# Shaping an antibody against a DUF2171 domain-containing protein

The antibody covers a mixed surface of its target, a DUF2171 domain-containing protein. Short helices, strands and loops all contribute, placing several acidic side chains among polar and hydrophobic ones. All structures here are models, and each effect on binding is calculated rather than measured.

Target sequence: MTQTSQIREHMEVKGSDGGHVGRVDHVLGNEIELAKMDIAGGFKHHLIPLSWVDHVDEHVHLNVSKDDAKAQWREKH

Starting antibody Fv: VH: QVQLVQSGAEVKKPGASVKVSCKASGYDLTYDAVHWVRQAPGQGLEWMGRILLRTGDTKYAPRLQDRVTMTRDTSTSTVYMELSSLRSEDTAVYYCARTDPVGIPAYWGQGTTVTVSS VL: DVVMTQSPLSLPVTLGQPASISCKSSQSLQYSKGRYNLHWFQQRPGQSPRRLIYKASNRDSGVPDRFSGSGSGTDFTLKISRVEAEDVGVYYCMQYLTSPATFGQGTRLEIK

Residues are numbered sequentially along each chain, not by an antibody convention. In the starting model, the heavy chain lies against the helix bearing target Asp67, Asp68, Ala71 and Gln72, and also reaches target Pro49, Trp52 and Asn63. The light chain meets target Asp54, His55 and Asn63. Each step mutates the baseline, meaning the best design so far, and is compared with it.

## 1. Heavy-chain Leu52 and Asp57

Histidine in place of heavy-chain Leu52, with serine in place of heavy-chain Asp57, is predicted to be very harmful. In the baseline, these CDR-H2 residues rest on the target helix, the leucine against Asp68 and Gln72 and the aspartate against Ala71. The variant cannot be placed reliably on the target, so its contacts are unknown, and neither mutation can be blamed alone. Both are dropped.

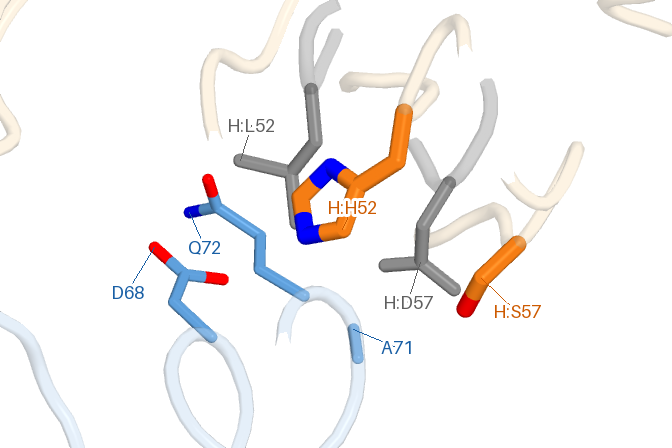
Histidine in place of heavy-chain Leu52 and serine in place of Asp57, with old side chains gray, new ones orange, and target Asp68, Ala71 and Gln72 blue. These views use one predicted model apiece and draw its polar contacts as dashes; some don't hold up in repeat predictions, and the text doesn't count them.

## 2. Heavy-chain Pro101

Asparagine in place of heavy-chain Pro101 is predicted to be harmless, but no improvement. This CDR-H3 position hydrogen bonds to target Asn63 through its backbone, which either residue can supply, and that probably explains the tolerance. Elsewhere, light-chain Arg35 loses its salt bridge to target Asp54. The baseline keeps proline.

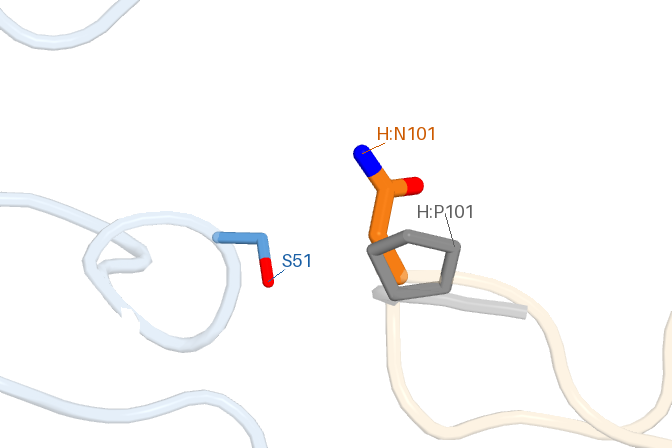
Asparagine in place of heavy-chain Pro101, shown with target Ser51.

## 3. Heavy-chain Leu52

With serine in place of heavy-chain Leu52, the design is predicted to bind worse. Packing against target Asp68 and Gln72 gives way to a hydrogen bond with the backbone of target Ala71. New contacts also appear elsewhere, including a hydrogen bond from heavy-chain Tyr31 to target Glu31. Apparently these do not make up for the surface that the larger, nonpolar leucine covers, and leucine stays.

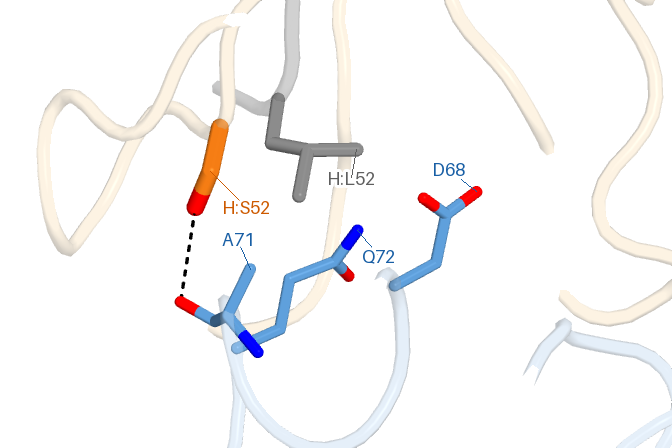
Serine in place of heavy-chain Leu52, with target Asp68, Ala71 and Gln72.

## 4. Heavy-chain Tyr31 and Arg54

Tryptophan in place of heavy-chain Tyr31, together with glutamate in place of heavy-chain Arg54, comes out far behind in the prediction. The tyrosine, in CDR-H1, nestles against target Pro49, Trp52 and Gln72. The arginine, in CDR-H2, lies along target Gln72 and Arg74 and hydrogen bonds to the Gln72 backbone.

No dependable model of the new complex emerges. Tryptophan may be too bulky, or glutamate may be unwelcome near an acidic helix, but the pair leaves this unresolved. Neither is kept.

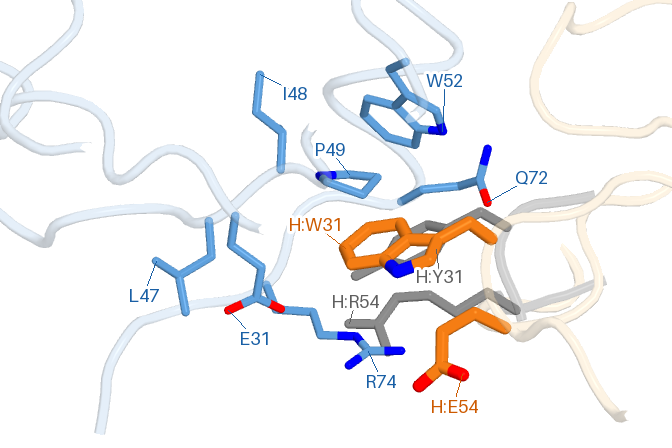
Tryptophan in place of heavy-chain Tyr31 and glutamate in place of Arg54, with target residues including Pro49, Trp52, Gln72 and Arg74.

## 5. Heavy-chain Arg54 and Gly103

Leucine in place of heavy-chain Arg54, with histidine in place of heavy-chain Gly103, is predicted to boost binding. Leucine still leans on target Gln72, though it gives up the arginine's hydrogen bond and its contact with target Arg74. In CDR-H3, glycine only grazes target Asn63, whereas histidine supplies a ring that lies against both Asn63 and Val64.

Nearby, heavy-chain Lys59 gains packing against target Asp67, and heavy-chain Thr55 loses its hydrogen bond to the backbone of target Ala71. Filling the space beside the glycine is a plausible source of the gain, but the credit belongs to the pair. Both mutations enter the baseline.

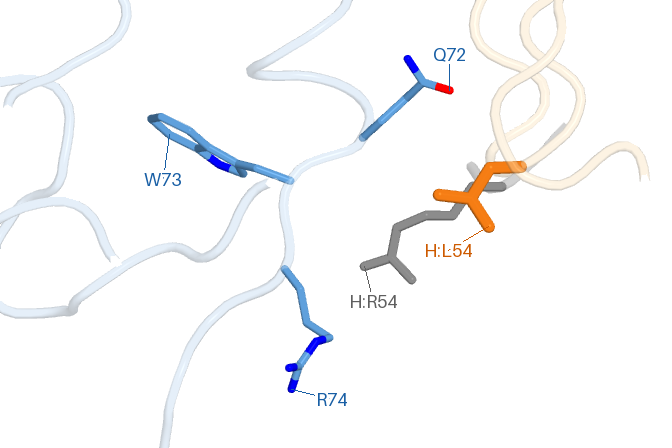
Leucine in place of heavy-chain Arg54, with target Gln72, Trp73 and Arg74.

## 6. Heavy-chain Arg50 and light-chain Ser32

With glycine in place of heavy-chain Arg50 and tryptophan in place of light-chain Ser32, predicted affinity decreases sharply. In the baseline, the arginine forms a salt bridge with target Asp68, and the serine, in CDR-L1, hydrogen bonds to target His55 and Asp57. How the variant sits is uncertain. Glycine cannot form the salt bridge, and tryptophan may crowd a small polar site, so either could be responsible. The baseline stands.

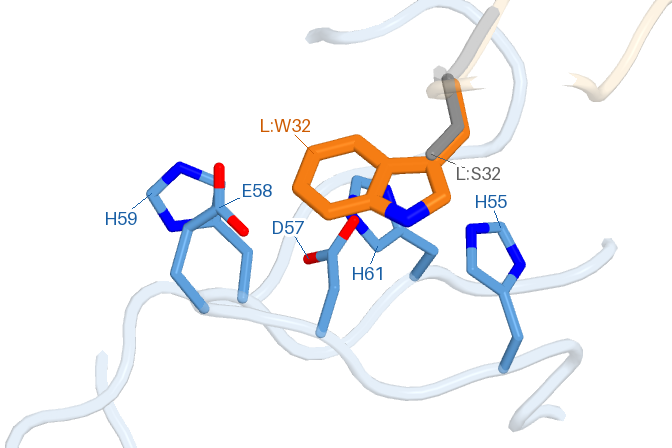
Tryptophan in place of light-chain Ser32, laid onto the earlier design's pose, with target residues including His55, Asp57 and His61.

## 7. Heavy-chain Tyr31 and light-chain Arg35

Proline in place of heavy-chain Tyr31, with tyrosine in place of light-chain Arg35, is predicted to diminish binding. Proline loses the aromatic ring's contacts with target Pro49 and Trp52 and scarcely reaches Gln72. The new light-chain tyrosine rests against target His55 as arginine does, but without the hydrogen bond. Both sites lose something, and a new bond from light-chain Ser32 to target His61 seems insufficient to compensate. The pair is discarded.

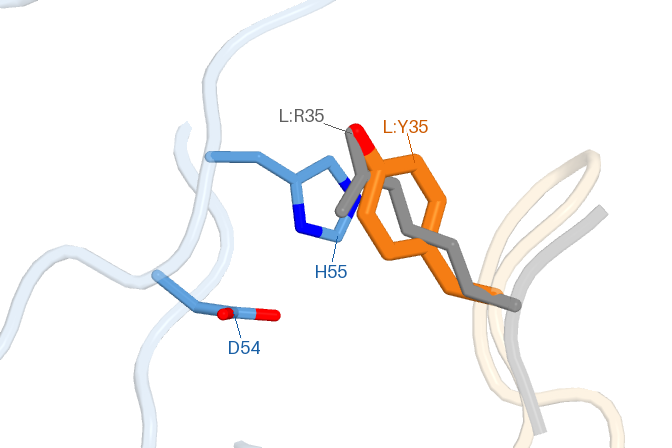
Tyrosine in place of light-chain Arg35, with target Asp54 and His55.

## 8. Light-chain Tyr31

Tryptophan in place of light-chain Tyr31 comes out ahead in the prediction. This CDR-L1 tyrosine hydrogen bonds to target Asp54 and touches His55. Tryptophan forgoes the bond but spreads its larger ring system across target Ser16, Asp54, His55 and Leu62. Meanwhile, target Asn63 gains a hydrogen bond with heavy-chain His103 and loses one with light-chain Lys55.

Broad packing appears to be worth more here than the tyrosine's polar contact. That is chemically reasonable, since an interface hydrogen bond often just replaces one made with water. Tryptophan is carried forward.

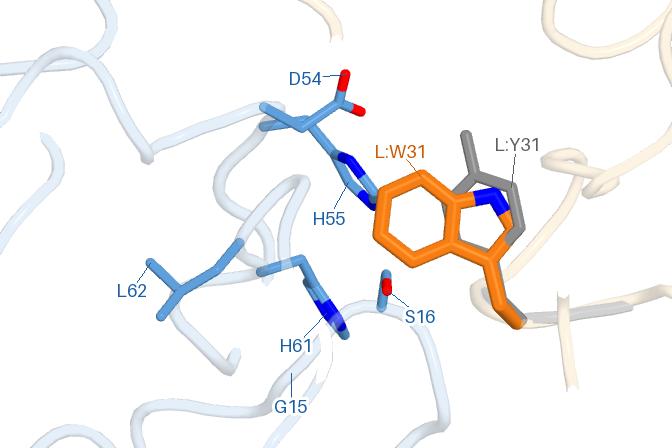
Tryptophan in place of light-chain Tyr31, with target residues including Ser16, Asp54, His55 and Leu62.

## 9. Heavy-chain Lys59

Asparagine in place of heavy-chain Lys59 is predicted to diminish binding greatly. Lysine lies against target Asp67 and forms a salt bridge with it, while the shorter, neutral asparagine makes no lasting contact with the target. Because this is a single mutation, it argues strongly that the position needs reach, positive charge or both. Lysine is retained.

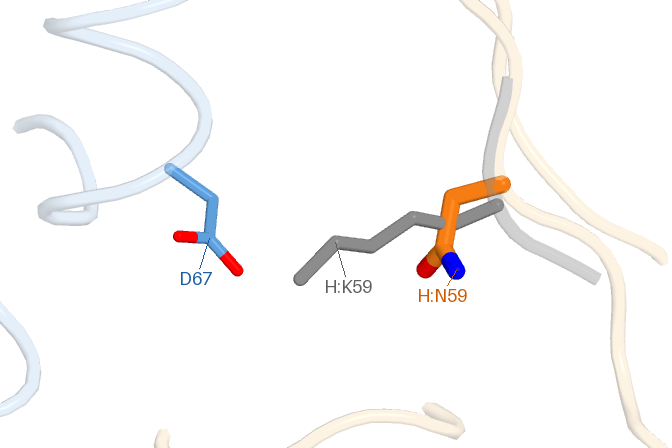
Asparagine in place of heavy-chain Lys59, with target Asp67.

## 10. Heavy-chain Leu52

With arginine in place of heavy-chain Leu52, the antibody is predicted to bind far worse. Leucine fits against target Asp68 and Gln72, but the arginine variant yields no trustworthy arrangement to inspect. Taken with the serine and histidine variants, this suggests a preference for a medium-sized nonpolar side chain. A nearby aspartate does not guarantee that a positive charge will suit a site. The baseline keeps leucine.

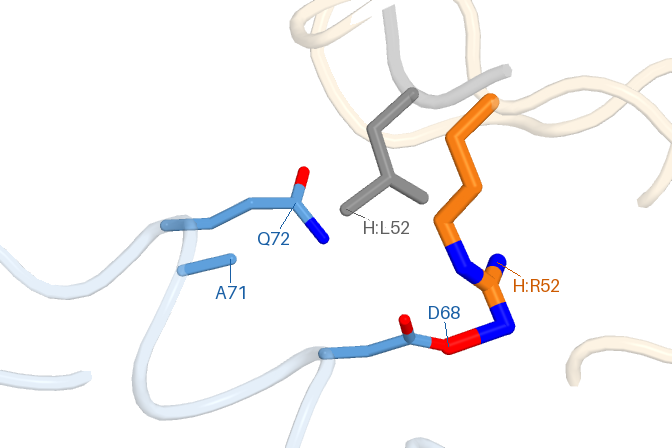
Arginine in place of heavy-chain Leu52, with target Asp68, Ala71 and Gln72.

## 11. Light-chain Ser32

Asparagine in place of light-chain Ser32 is predicted to be harmful. It preserves the serine's hydrogen bonds to target His55 and Asp57 and its packing against His55 and His61, and even adds a bond to His61. These local contacts do not explain the result. Heavy-chain Lys59 does lose its packing against target Asp67, so the larger residue may disturb the overall fit. Serine remains.

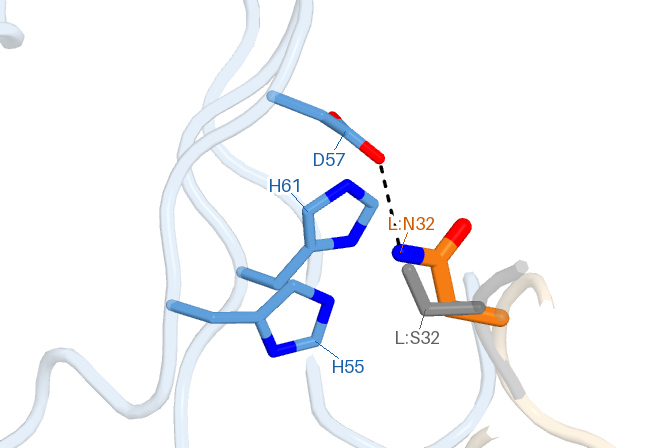
Asparagine in place of light-chain Ser32, with target His55, Asp57 and His61.

## 12. Heavy-chain Tyr31 and light-chain Arg35

Histidine in place of heavy-chain Tyr31, with valine in place of light-chain Arg35, falls far behind in the prediction. The baseline tyrosine covers target Pro49, Trp52 and Gln72, while the arginine forms a salt bridge with target Asp54 and both touches and hydrogen bonds to His55.

The variant's placement is too doubtful to assign contacts. Histidine offers a smaller ring, and valine has no charge or polar group, but their effects cannot be separated. Neither goes forward.

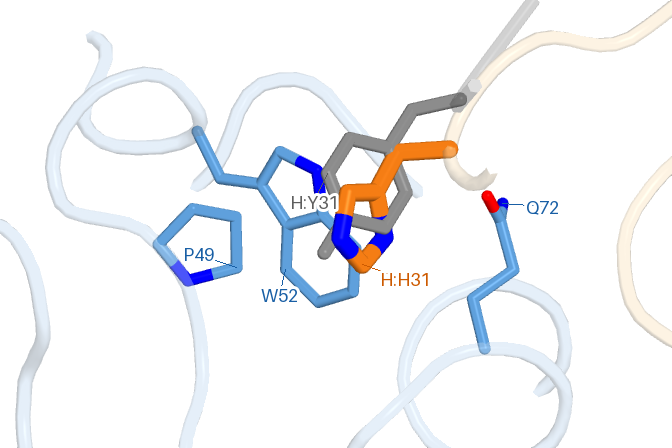
Histidine in place of heavy-chain Tyr31, with target Pro49, Trp52 and Gln72.

## 13. Light-chain Leu97

With lysine in place of light-chain Leu97, predicted affinity increases. Either residue at this CDR-L3 position only brushes target Ser16 and Asp17, although light-chain Asn37 now hydrogen bonds to the Ser16 backbone. Attraction between lysine and target Asp17 may contribute, because charges interact without close packing. Lysine joins the baseline.

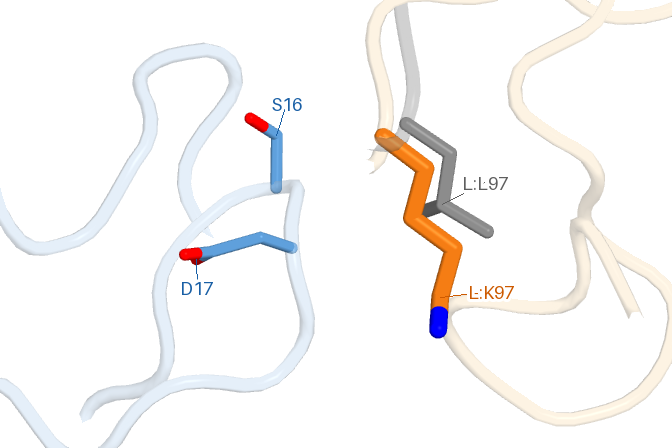
Lysine in place of light-chain Leu97, with target Ser16 and Asp17.

## 14. Heavy-chain Arg50

Lysine in place of heavy-chain Arg50 leaves predicted affinity about the same. The salt bridge to target Asp68 survives, and light-chain Arg35 regains a hydrogen bond to target His55. Positive charge seems to matter more at this site than the particular shape of arginine. With no clear gain, the baseline keeps arginine.

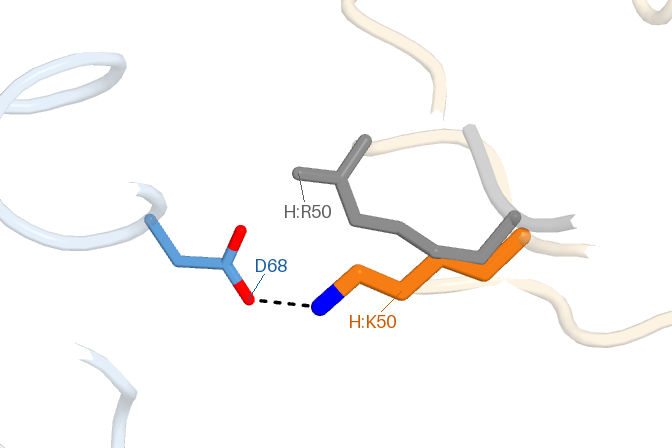
Lysine in place of heavy-chain Arg50, with target Asp68.

## 15. Light-chain Lys97

Asparagine in place of light-chain Lys97 comes out behind in the prediction. Contact with target Ser16 and Asp17 is marginal before and after, so packing offers no explanation. Lysine now outperforms both a nonpolar and a neutral polar residue, which supports the inference that its charge is useful. It stays.

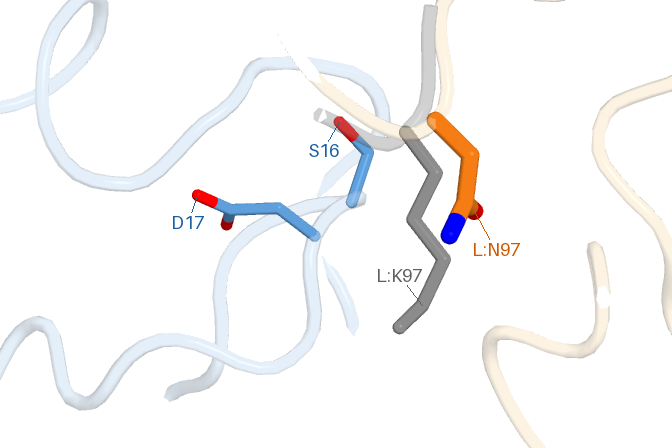
Asparagine in place of light-chain Lys97, with target Ser16 and Asp17.

## 16. Heavy-chain Val102

Glutamate in place of heavy-chain Val102 is predicted to be roughly neutral. Valine hardly meets target Asn63, while glutamate brings a negative charge close to target Asp54. Repulsion might be expected, and the contacts do not show why it carries no clear cost. Valine is retained.

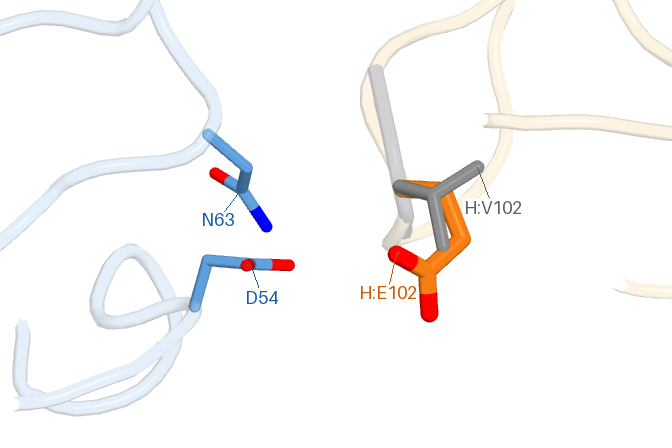
Glutamate in place of heavy-chain Val102, with target Asp54 and Asn63.

## 17. Light-chain Asn37

Glutamine in place of light-chain Asn37 is predicted to be helpful. Both amides hydrogen bond to the backbone of target Ser16, but glutamine, longer by one methylene group, also packs against that residue. Elsewhere, light-chain Trp31 reaches target His61, and light-chain Arg35 and Lys55 recover hydrogen bonds to target His55 and Asn63, respectively. The extra length may let the light chain settle more closely onto the target. Glutamine enters the baseline.

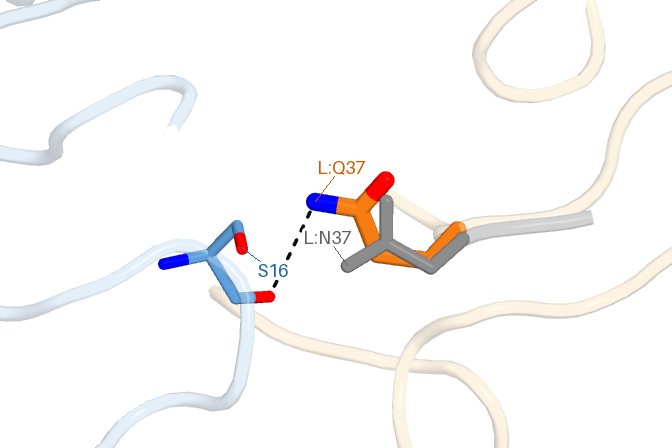
Glutamine in place of light-chain Asn37, with target Ser16.

## The resulting design

The best design overall combines the mutations of steps 5, 8, 13 and 17: heavy-chain Leu54 and His103, and light-chain Trp31, Lys97 and Gln37. It is predicted to bind far better than the starting antibody, and its interface is modelled with confidence.

Final sequence: VH: QVQLVQSGAEVKKPGASVKVSCKASGYDLTYDAVHWVRQAPGQGLEWMGRILLLTGDTKYAPRLQDRVTMTRDTSTSTVYMELSSLRSEDTAVYYCARTDPVHIPAYWGQGTTVTVSS VL: DVVMTQSPLSLPVTLGQPASISCKSSQSLQWSKGRYQLHWFQQRPGQSPRRLIYKASNRDSGVPDRFSGSGSGTDFTLKISRVEAEDVGVYYCMQYKTSPATFGQGTRLEIK

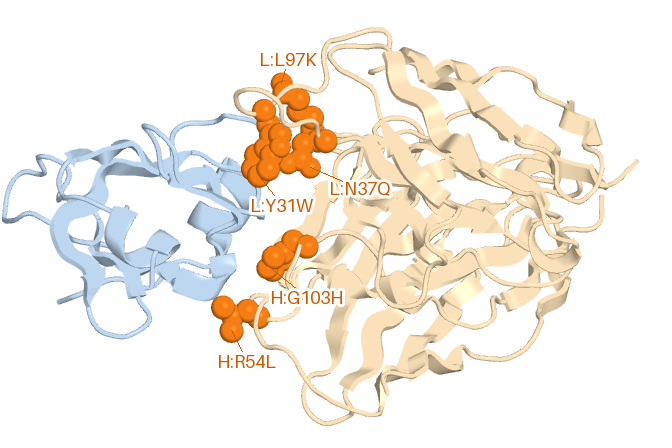
The whole final complex, with the target pale blue, the antibody pale orange and the side chains that differ from the start as orange spheres.

## What this target wants from a binder

Along the target's acidic helix, the predictions favor long, positive side chains: lysine at heavy-chain 59 for target Asp67, and arginine or lysine at heavy-chain 50 for target Asp68. Beside them, they favor leucine at heavy-chain 52, packed against target Asp68 and Gln72. Heavy-chain Leu54 and His103 are favored as a pair, covering target Gln72, Asn63 and Val64.

On the light chain, the predictions favor a broad aromatic ring at 31, a small serine at 32, glutamine at 37 against target Ser16, and lysine at 97 near target Asp17. They also favor keeping heavy-chain Tyr31 over target Pro49 and Trp52, and light-chain Arg35 against target His55, although that evidence comes only from paired mutations.

The predictions argue against removing the positive charges that face the helix, putting polar or charged residues at heavy-chain 52, or enlarging light-chain 32. On this surface, an added hydrogen bond is a less reliable guide to predicted affinity than good packing and well-placed charge.